The target was a DJ-1/PfpI domain-containing protein from Panagrolaimus.

Target sequence: MSRSCVYLTKIKLQNDRLVTFLKKHDEAGKLLAAICGAPVIFAQNKIGVGGKMTSYPNDKEKIENAGYVYDELDVVVSNNIVTSRAPGTAFEFALKLVEILVGETTSMELAKTLLYVQ

Starting binder sequence: ESSAAALMAIVIPLLLVAARRAADDDDDDEVVVVIKFGGDGYTYFFFLGGGRVRVYYTDSDDMSEEDAEDARANAPDVDEILDQ

In silico complex, binder last:
Amino acid sequence: MSRSCVYLTKIKLQNDRLVTFLKKHDEAGKLLAAICGAPVIFAQNKIGVGGKMTSYPNDKEKIENAGYVYDELDVVVSNNIVTSRAPGTAFEFALKLVEILVGETTSMELAKTLLYVQ
Amino acid sequence: ESSAAALMAIVIPLLLVAARRAADDDDDDEVVVVIKFGGDGYTYFFFLGGGRVRVYYTDSDDMSEEDAEDARANAPDVDEILDQ
């Protein structure tokens, strides 16, 4: 956990500003991704409403009641929105993002490497 | 606590690969990844762009609406950071 991430900056941000960035990215058709409890944030702000979504299982009713089609797959892609469920689905989640952004070949190479490390 | 750290240890290295490859094609933010695990009460935002992964976090969505409003009032302006 105490890893020094050269490319990371940790700061506490104003939540309504972060929601504004999420909506701006969604409107531009840019990739949005959420895992575990974070899909509820998309649902609370009507990001991708009417589409498919997954989440940590305890959040199913919240997401369905917000107008989404809940899907229990490990990783769900609906237009520009990618959601996933838990630490146990995190590899598939991240590998799907790599596939979308930089291609299937790179994603498959990383998947092979991560399976040997796990 | 350790569950959030495990999730980040899995996701961050893969996001760094994606960010470096995407930066070769585009200098704008391409992806926002939002992670929330119920154990630590924090929501983490990852912005990929410019060959970097920037991490921001807040505990406001796990707080009462009053507490969340106070946290929002005191958080730094993310627009200034993203304009760099």

All structures and binding effects described here were predicted by computation, not measured.

## Step 1: Position 57

Phenylalanine in place of the binder's Tyr57 seemed not to matter for predicted binding, so the starting design remained the reference. In the third strand, tyrosine had touched target Lys10 and Ile11 and formed a backbone hydrogen bond with Ile11. In a shifted pose, phenylalanine retained only Lys10, while binder Met63 reached target Ile11, perhaps compensating.

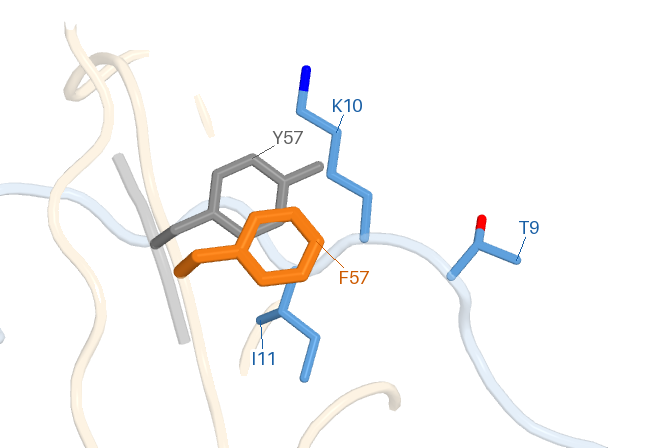
Phenylalanine (orange) in place of Tyr57 (gray), with target Thr9, Lys10 and Ile11 (blue). These views use one predicted model apiece and draw its polar contacts as dashes; the text counts only contacts that most of the models share.

## Step 2: Positions 30 and 31

With valine in place of Glu30 and leucine in place of Val31, predicted affinity was higher, and both first-strand changes entered the reference. Position 30 traded backbone pairing with target Leu31 for nonpolar contact with Leu101. Position 31 kept target Leu31 and exchanged Leu101 for Leu97. The pose shifted, bringing binder Tyr42 and Tyr44 onto the target. Added hydrophobic packing may explain the gain, although neither change was isolated.

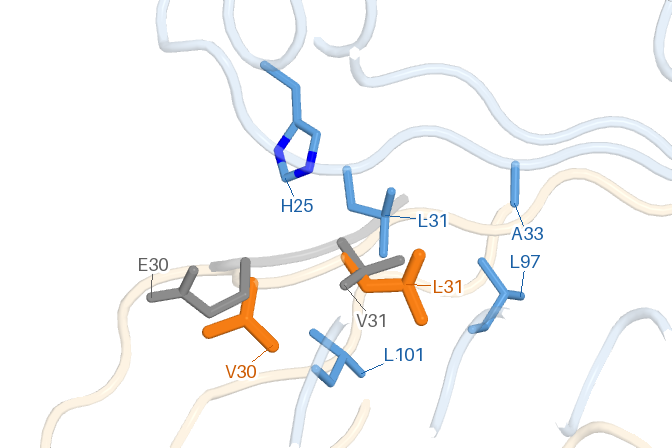
Valine and leucine in place of Glu30 and Val31, with target Leu31, Leu97 and Leu101.

## Step 3: Positions 15, 58, 67 and 78

When phenylalanine was put in place of Leu15 and Val78, tryptophan in place of Thr58 and glutamine in place of Asp67, predicted binding fell sharply, and the changes were discarded. Binder Leu15 had rested against target Leu97, while binder Thr58 had touched target Leu18 and hydrogen-bonded to the Leu13 backbone. Bulky rings may not have fitted, but the variant could not be placed reliably.

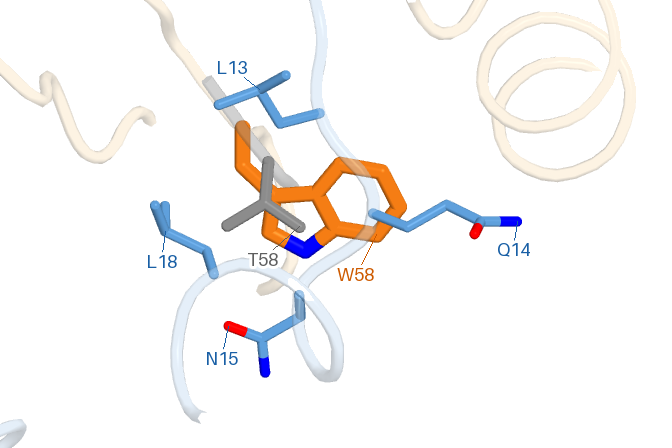
Tryptophan in place of Thr58, with target Leu13, Asn15 and Leu18.

## Step 4: Position 58

Isoleucine in place of Thr58 seemed to hurt predicted binding severely and was not retained. Again, no dependable pose emerged. Like tryptophan, isoleucine lacks threonine's hydroxyl, suggesting that a small polar side chain suited this third-strand site beside the target backbone.

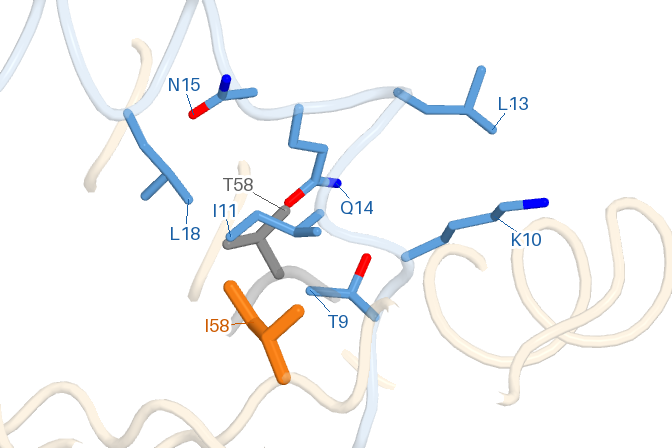
Isoleucine in place of Thr58, with target Ile11, Leu13, Asn15 and Leu18.

## Step 5: Positions 22, 30, 35 and 74

Once the binder carried isoleucine in place of Ala22, glutamine in place of Val30, leucine in place of Ile35 and lysine in place of Asn74, predicted affinity was lower, and the reference stood. Gln30 recovered backbone pairing with target Leu31 but gave up Leu101, and the shifted pose separated binder Tyr42 from target Ala38 and Ile41. These losses may have outweighed closer packing of position 35 against target Ile35.

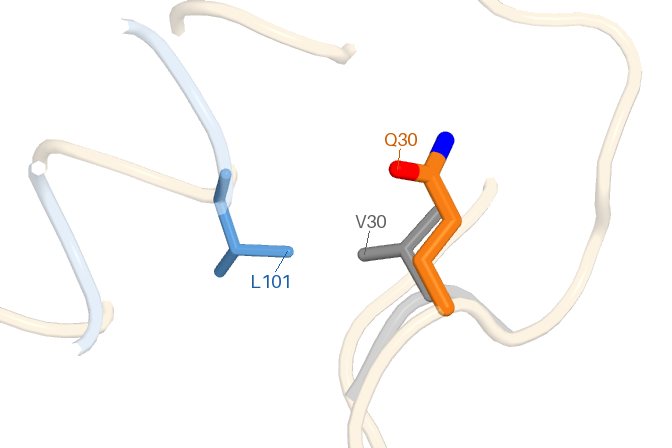
Glutamine in place of Val30, with target Leu101.

## Step 6: Position 22

With leucine in place of Ala22, predicted binding went up, giving a new reference. Alanine in this loop had only grazed target Leu101 and Val102, whereas leucine settled against Val102. Shape probably mattered alongside hydrophobicity, since isoleucine, accompanied by other changes, had not closed that gap.

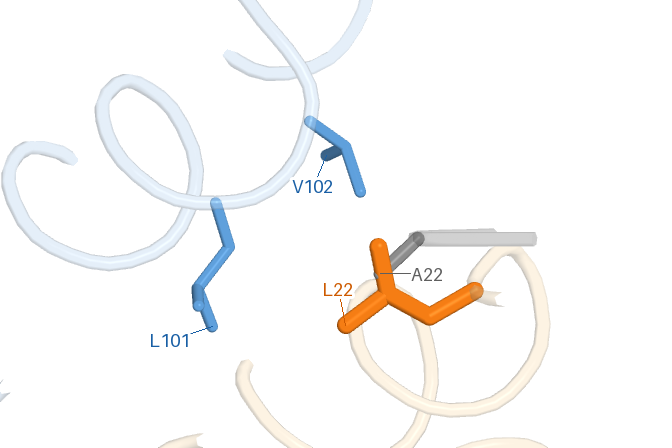
Leucine in place of Ala22, with target Leu101 and Val102.

## Step 7: Positions 7, 36 and 58

Methionine in place of Leu7, glutamine in place of Lys36 and isoleucine in place of Thr58 together seemed to hurt predicted binding and were dropped. Met7 reached more of the target, and Gln36 paired with the backbone of target Gly37. However, position 58 moved from target Asn15 and Leu18 to Ile11 and Leu13 as the pose shifted. Step 4 made Ile58 the likeliest cause.

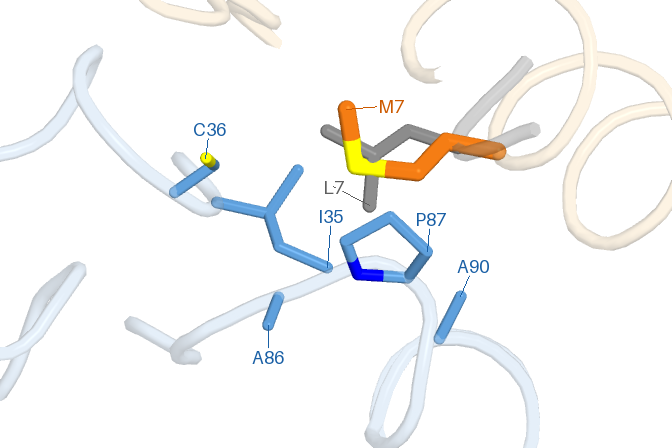
Methionine in place of Leu7, with target Ile35, Cys36, Ala86 and Pro87.

## Step 8: Positions 3, 7, 29 and 37

Once the sequence held alanine in place of Ser3, methionine in place of Leu7, proline in place of Asp29 and tyrosine in place of Phe37, predicted affinity was higher, and all were carried forward. In the first helix, flexible Met7 added target Cys36 and Ala86 to leucine's partners, Ile35 and Pro87. In the loops, Tyr37 gained target Cys36, and position 29 moved from target His25 to Phe21. Ala3 remained peripheral. Fuller packing around target Cys36 plausibly helped, but no single change could be credited.

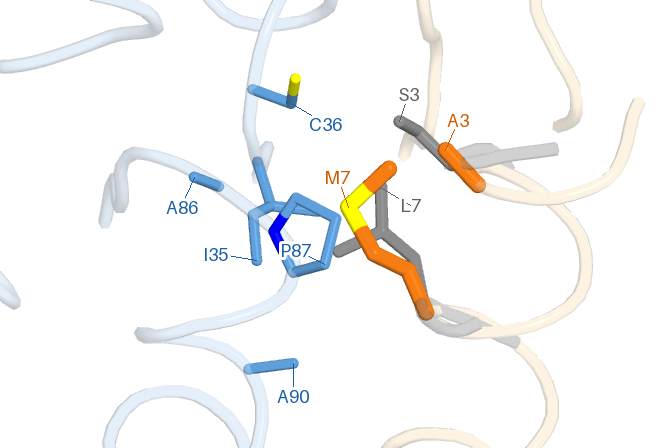
Methionine and alanine in place of Leu7 and Ser3, with target Ile35, Cys36, Ala86 and Pro87.

## Step 9: Positions 29, 32, 57 and 65

With serine in place of Pro29, proline in place of Val32, glutamate in place of Tyr57 and threonine in place of Glu65, predicted binding went down, leaving the reference unaltered. Pro32, lacking an amide hydrogen, lost the first strand's backbone bond to target Leu31. Glu57 lost packing against target Ile11 and Lys12 and pairing with Leu13, while Ser29 released target Phe21. Weakened pairing along both strands was a likely explanation.

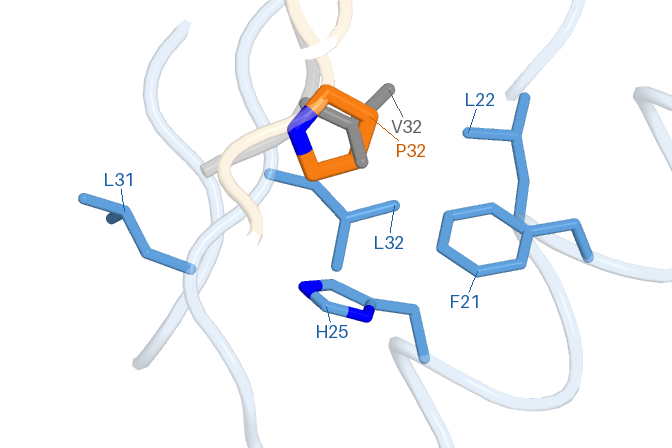
Proline in place of Val32, with target Phe21, Leu22, His25, Leu31 and Leu32.

## Step 10: Positions 14, 44, 57 and 72

Alanine in place of Leu14 and Tyr44, phenylalanine in place of Tyr57 and leucine in place of Arg72 seemed to make little difference to predicted binding and were not kept. Ala14 merely brushed the target helices that leucine had contacted, Ala44 lost target Leu22, and Phe57 retained only backbone bonds. Leu72 touched target Leu8 and removed a positive charge near target Arg17, possibly offsetting those losses.

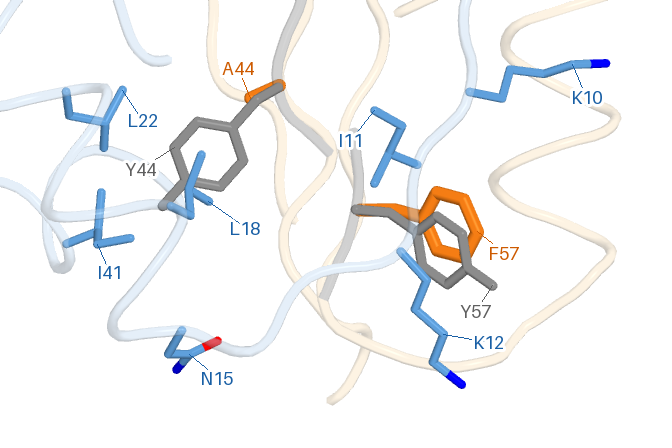
Phenylalanine and alanine in place of Tyr57 and Tyr44, with target Lys10, Ile11, Leu18 and Leu22.

## Step 11: Positions 29, 31, 78 and 81

Once the binder had glutamate in place of Pro29, valine in place of Leu31, alanine in place of Val78 and threonine in place of Ile81, predicted affinity was far lower, and the set was rejected. Position 31 exchanged target Leu97 for Leu101, and the first helix lost contacts at binder Val11 and Leu15 as the pose moved. Positions 78 and 81 had no stable target partners, so any effect there was presumably indirect, perhaps through the binder's fold.

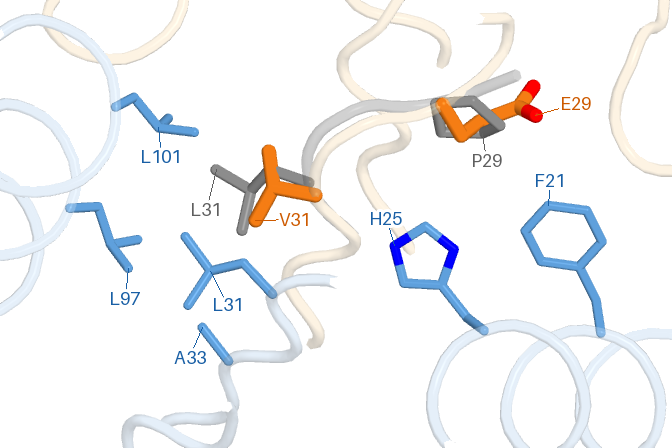
Valine and glutamate in place of Leu31 and Pro29, with target Phe21, Leu31, Leu97 and Leu101.

## Step 12: Positions 6, 36 and 38

With arginine in place of Ala6, glutamine in place of Lys36 and proline in place of Gly38, predicted binding rose, and this design became the reference. Pro38 met target Tyr56, where glycine had made no lasting contact. Gln36 preserved lysine's contacts with target Gly37 and Ala38, and Arg6 only skimmed target Pro87. Proline against an aromatic ring, perhaps also stiffening the loop, offered a plausible explanation that was not tested separately.

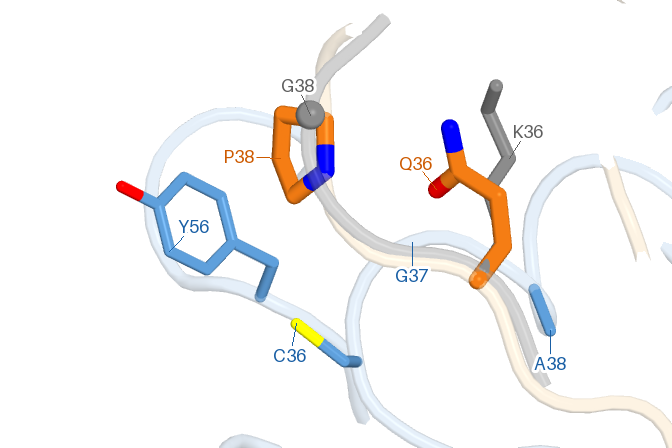
Glutamine and proline in place of Lys36 and Gly38, with target Gly37, Ala38 and Tyr56.

## Step 13: Position 69

Alanine in place of Glu69 seemed not to affect predicted binding and was not adopted. Neither side chain engaged the target consistently from this site in the second helix.

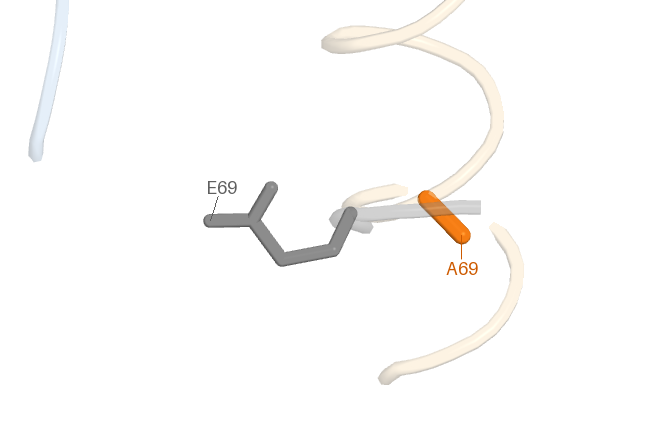
Alanine in place of Glu69, with no target residue near enough to draw.

## Step 14: Position 17

Once arginine stood in place of Val17, predicted affinity was essentially unchanged, and valine stayed. Both lay against target Leu110, suggesting that arginine's aliphatic stem could supply similar packing from the first helix.

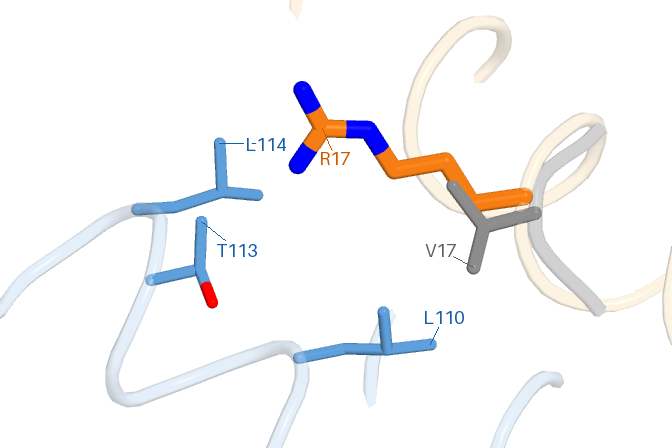
Arginine in place of Val17, with target Leu110, Thr113 and Leu114.

## Step 15: Position 16

With tyrosine in place of Leu16, predicted binding stayed flat, and the reference was retained. Leucine had lacked a regular target partner, whereas tyrosine reached target Val6. This added contact brought no evident benefit.

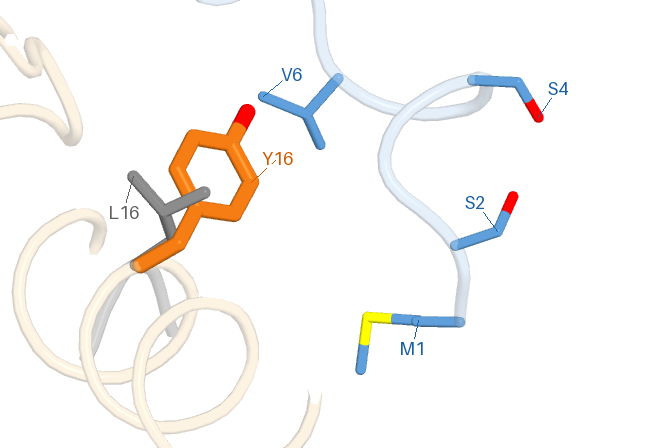
Tyrosine in place of Leu16, with target Met1, Ser2, Ser4 and Val6.

## Step 16: Positions 15, 18, 46 and 65

Histidine in place of Leu15, glycine in place of Ala18, arginine in place of Phe46 and phenylalanine in place of Glu65 seemed to hurt predicted binding greatly and were discarded. In the altered pose, position 15 left target Leu97 for Val6, position 18 lost target Val98, Leu101 and Val102, and position 46 lost target Leu18. Phe65 gained target Leu8. Polar groups at hydrophobic sites and a helix-weakening glycine could each have contributed.

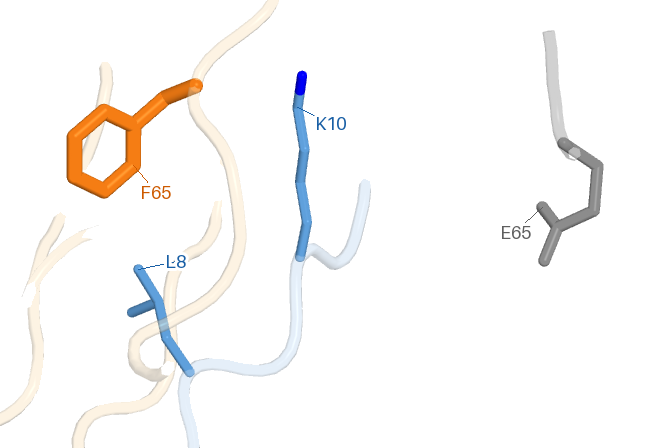
Phenylalanine in place of Glu65, with the old binder overlaid on the new pose beside target Leu8 and Lys10.

## The resulting design

The best design came from step 12. It was predicted to bind far better than the starting sequence, with a confidently modelled interface.

Final binder sequence: ESAAARMMAIVIPLLLVAARRLADDDDDPVLVVVIQYPGDGYTYFFFLGGGRVRVYYTDSDDMSEEDAEDARANAPDVDEILDQ

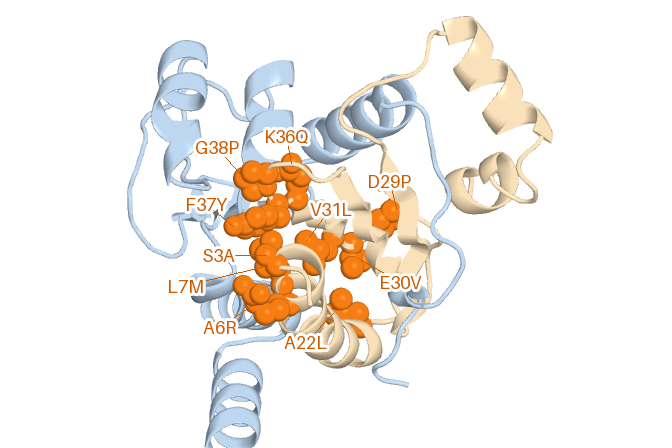
The final complex, with the target pale blue, the binder pale orange and side chains differing from the start as orange spheres.

The predictions favored a hydrophobic helix face, formed by binder Met7, Ile10, Val11, Leu14, Leu15 and Ala18 and extended by Leu22 in the following loop, against the target surface running from Ala86 to Leu114. They also favored backbone pairing on two fronts: binder Val32, Val34 and Gln36 along target residues 31 to 37, and binder Tyr57 with target Ile11 and Leu13. Position 57 accepted either aromatic residue tried, whereas position 58 favored small, hydroxyl-bearing threonine. Binder Tyr42, Tyr44 and Phe46 supplied aromatic cover for nonpolar target residues including Leu18, Phe21 and Ile41, while binder Tyr37 and Pro38 met target Cys36 and Tyr56.

The predictions disfavored replacing the binder's Thr58. Less certainly, because these changes came in groups, they also disfavored proline within the pairing strand, glutamate at position 57, glycine at position 18 and polar residues at positions 15 and 46.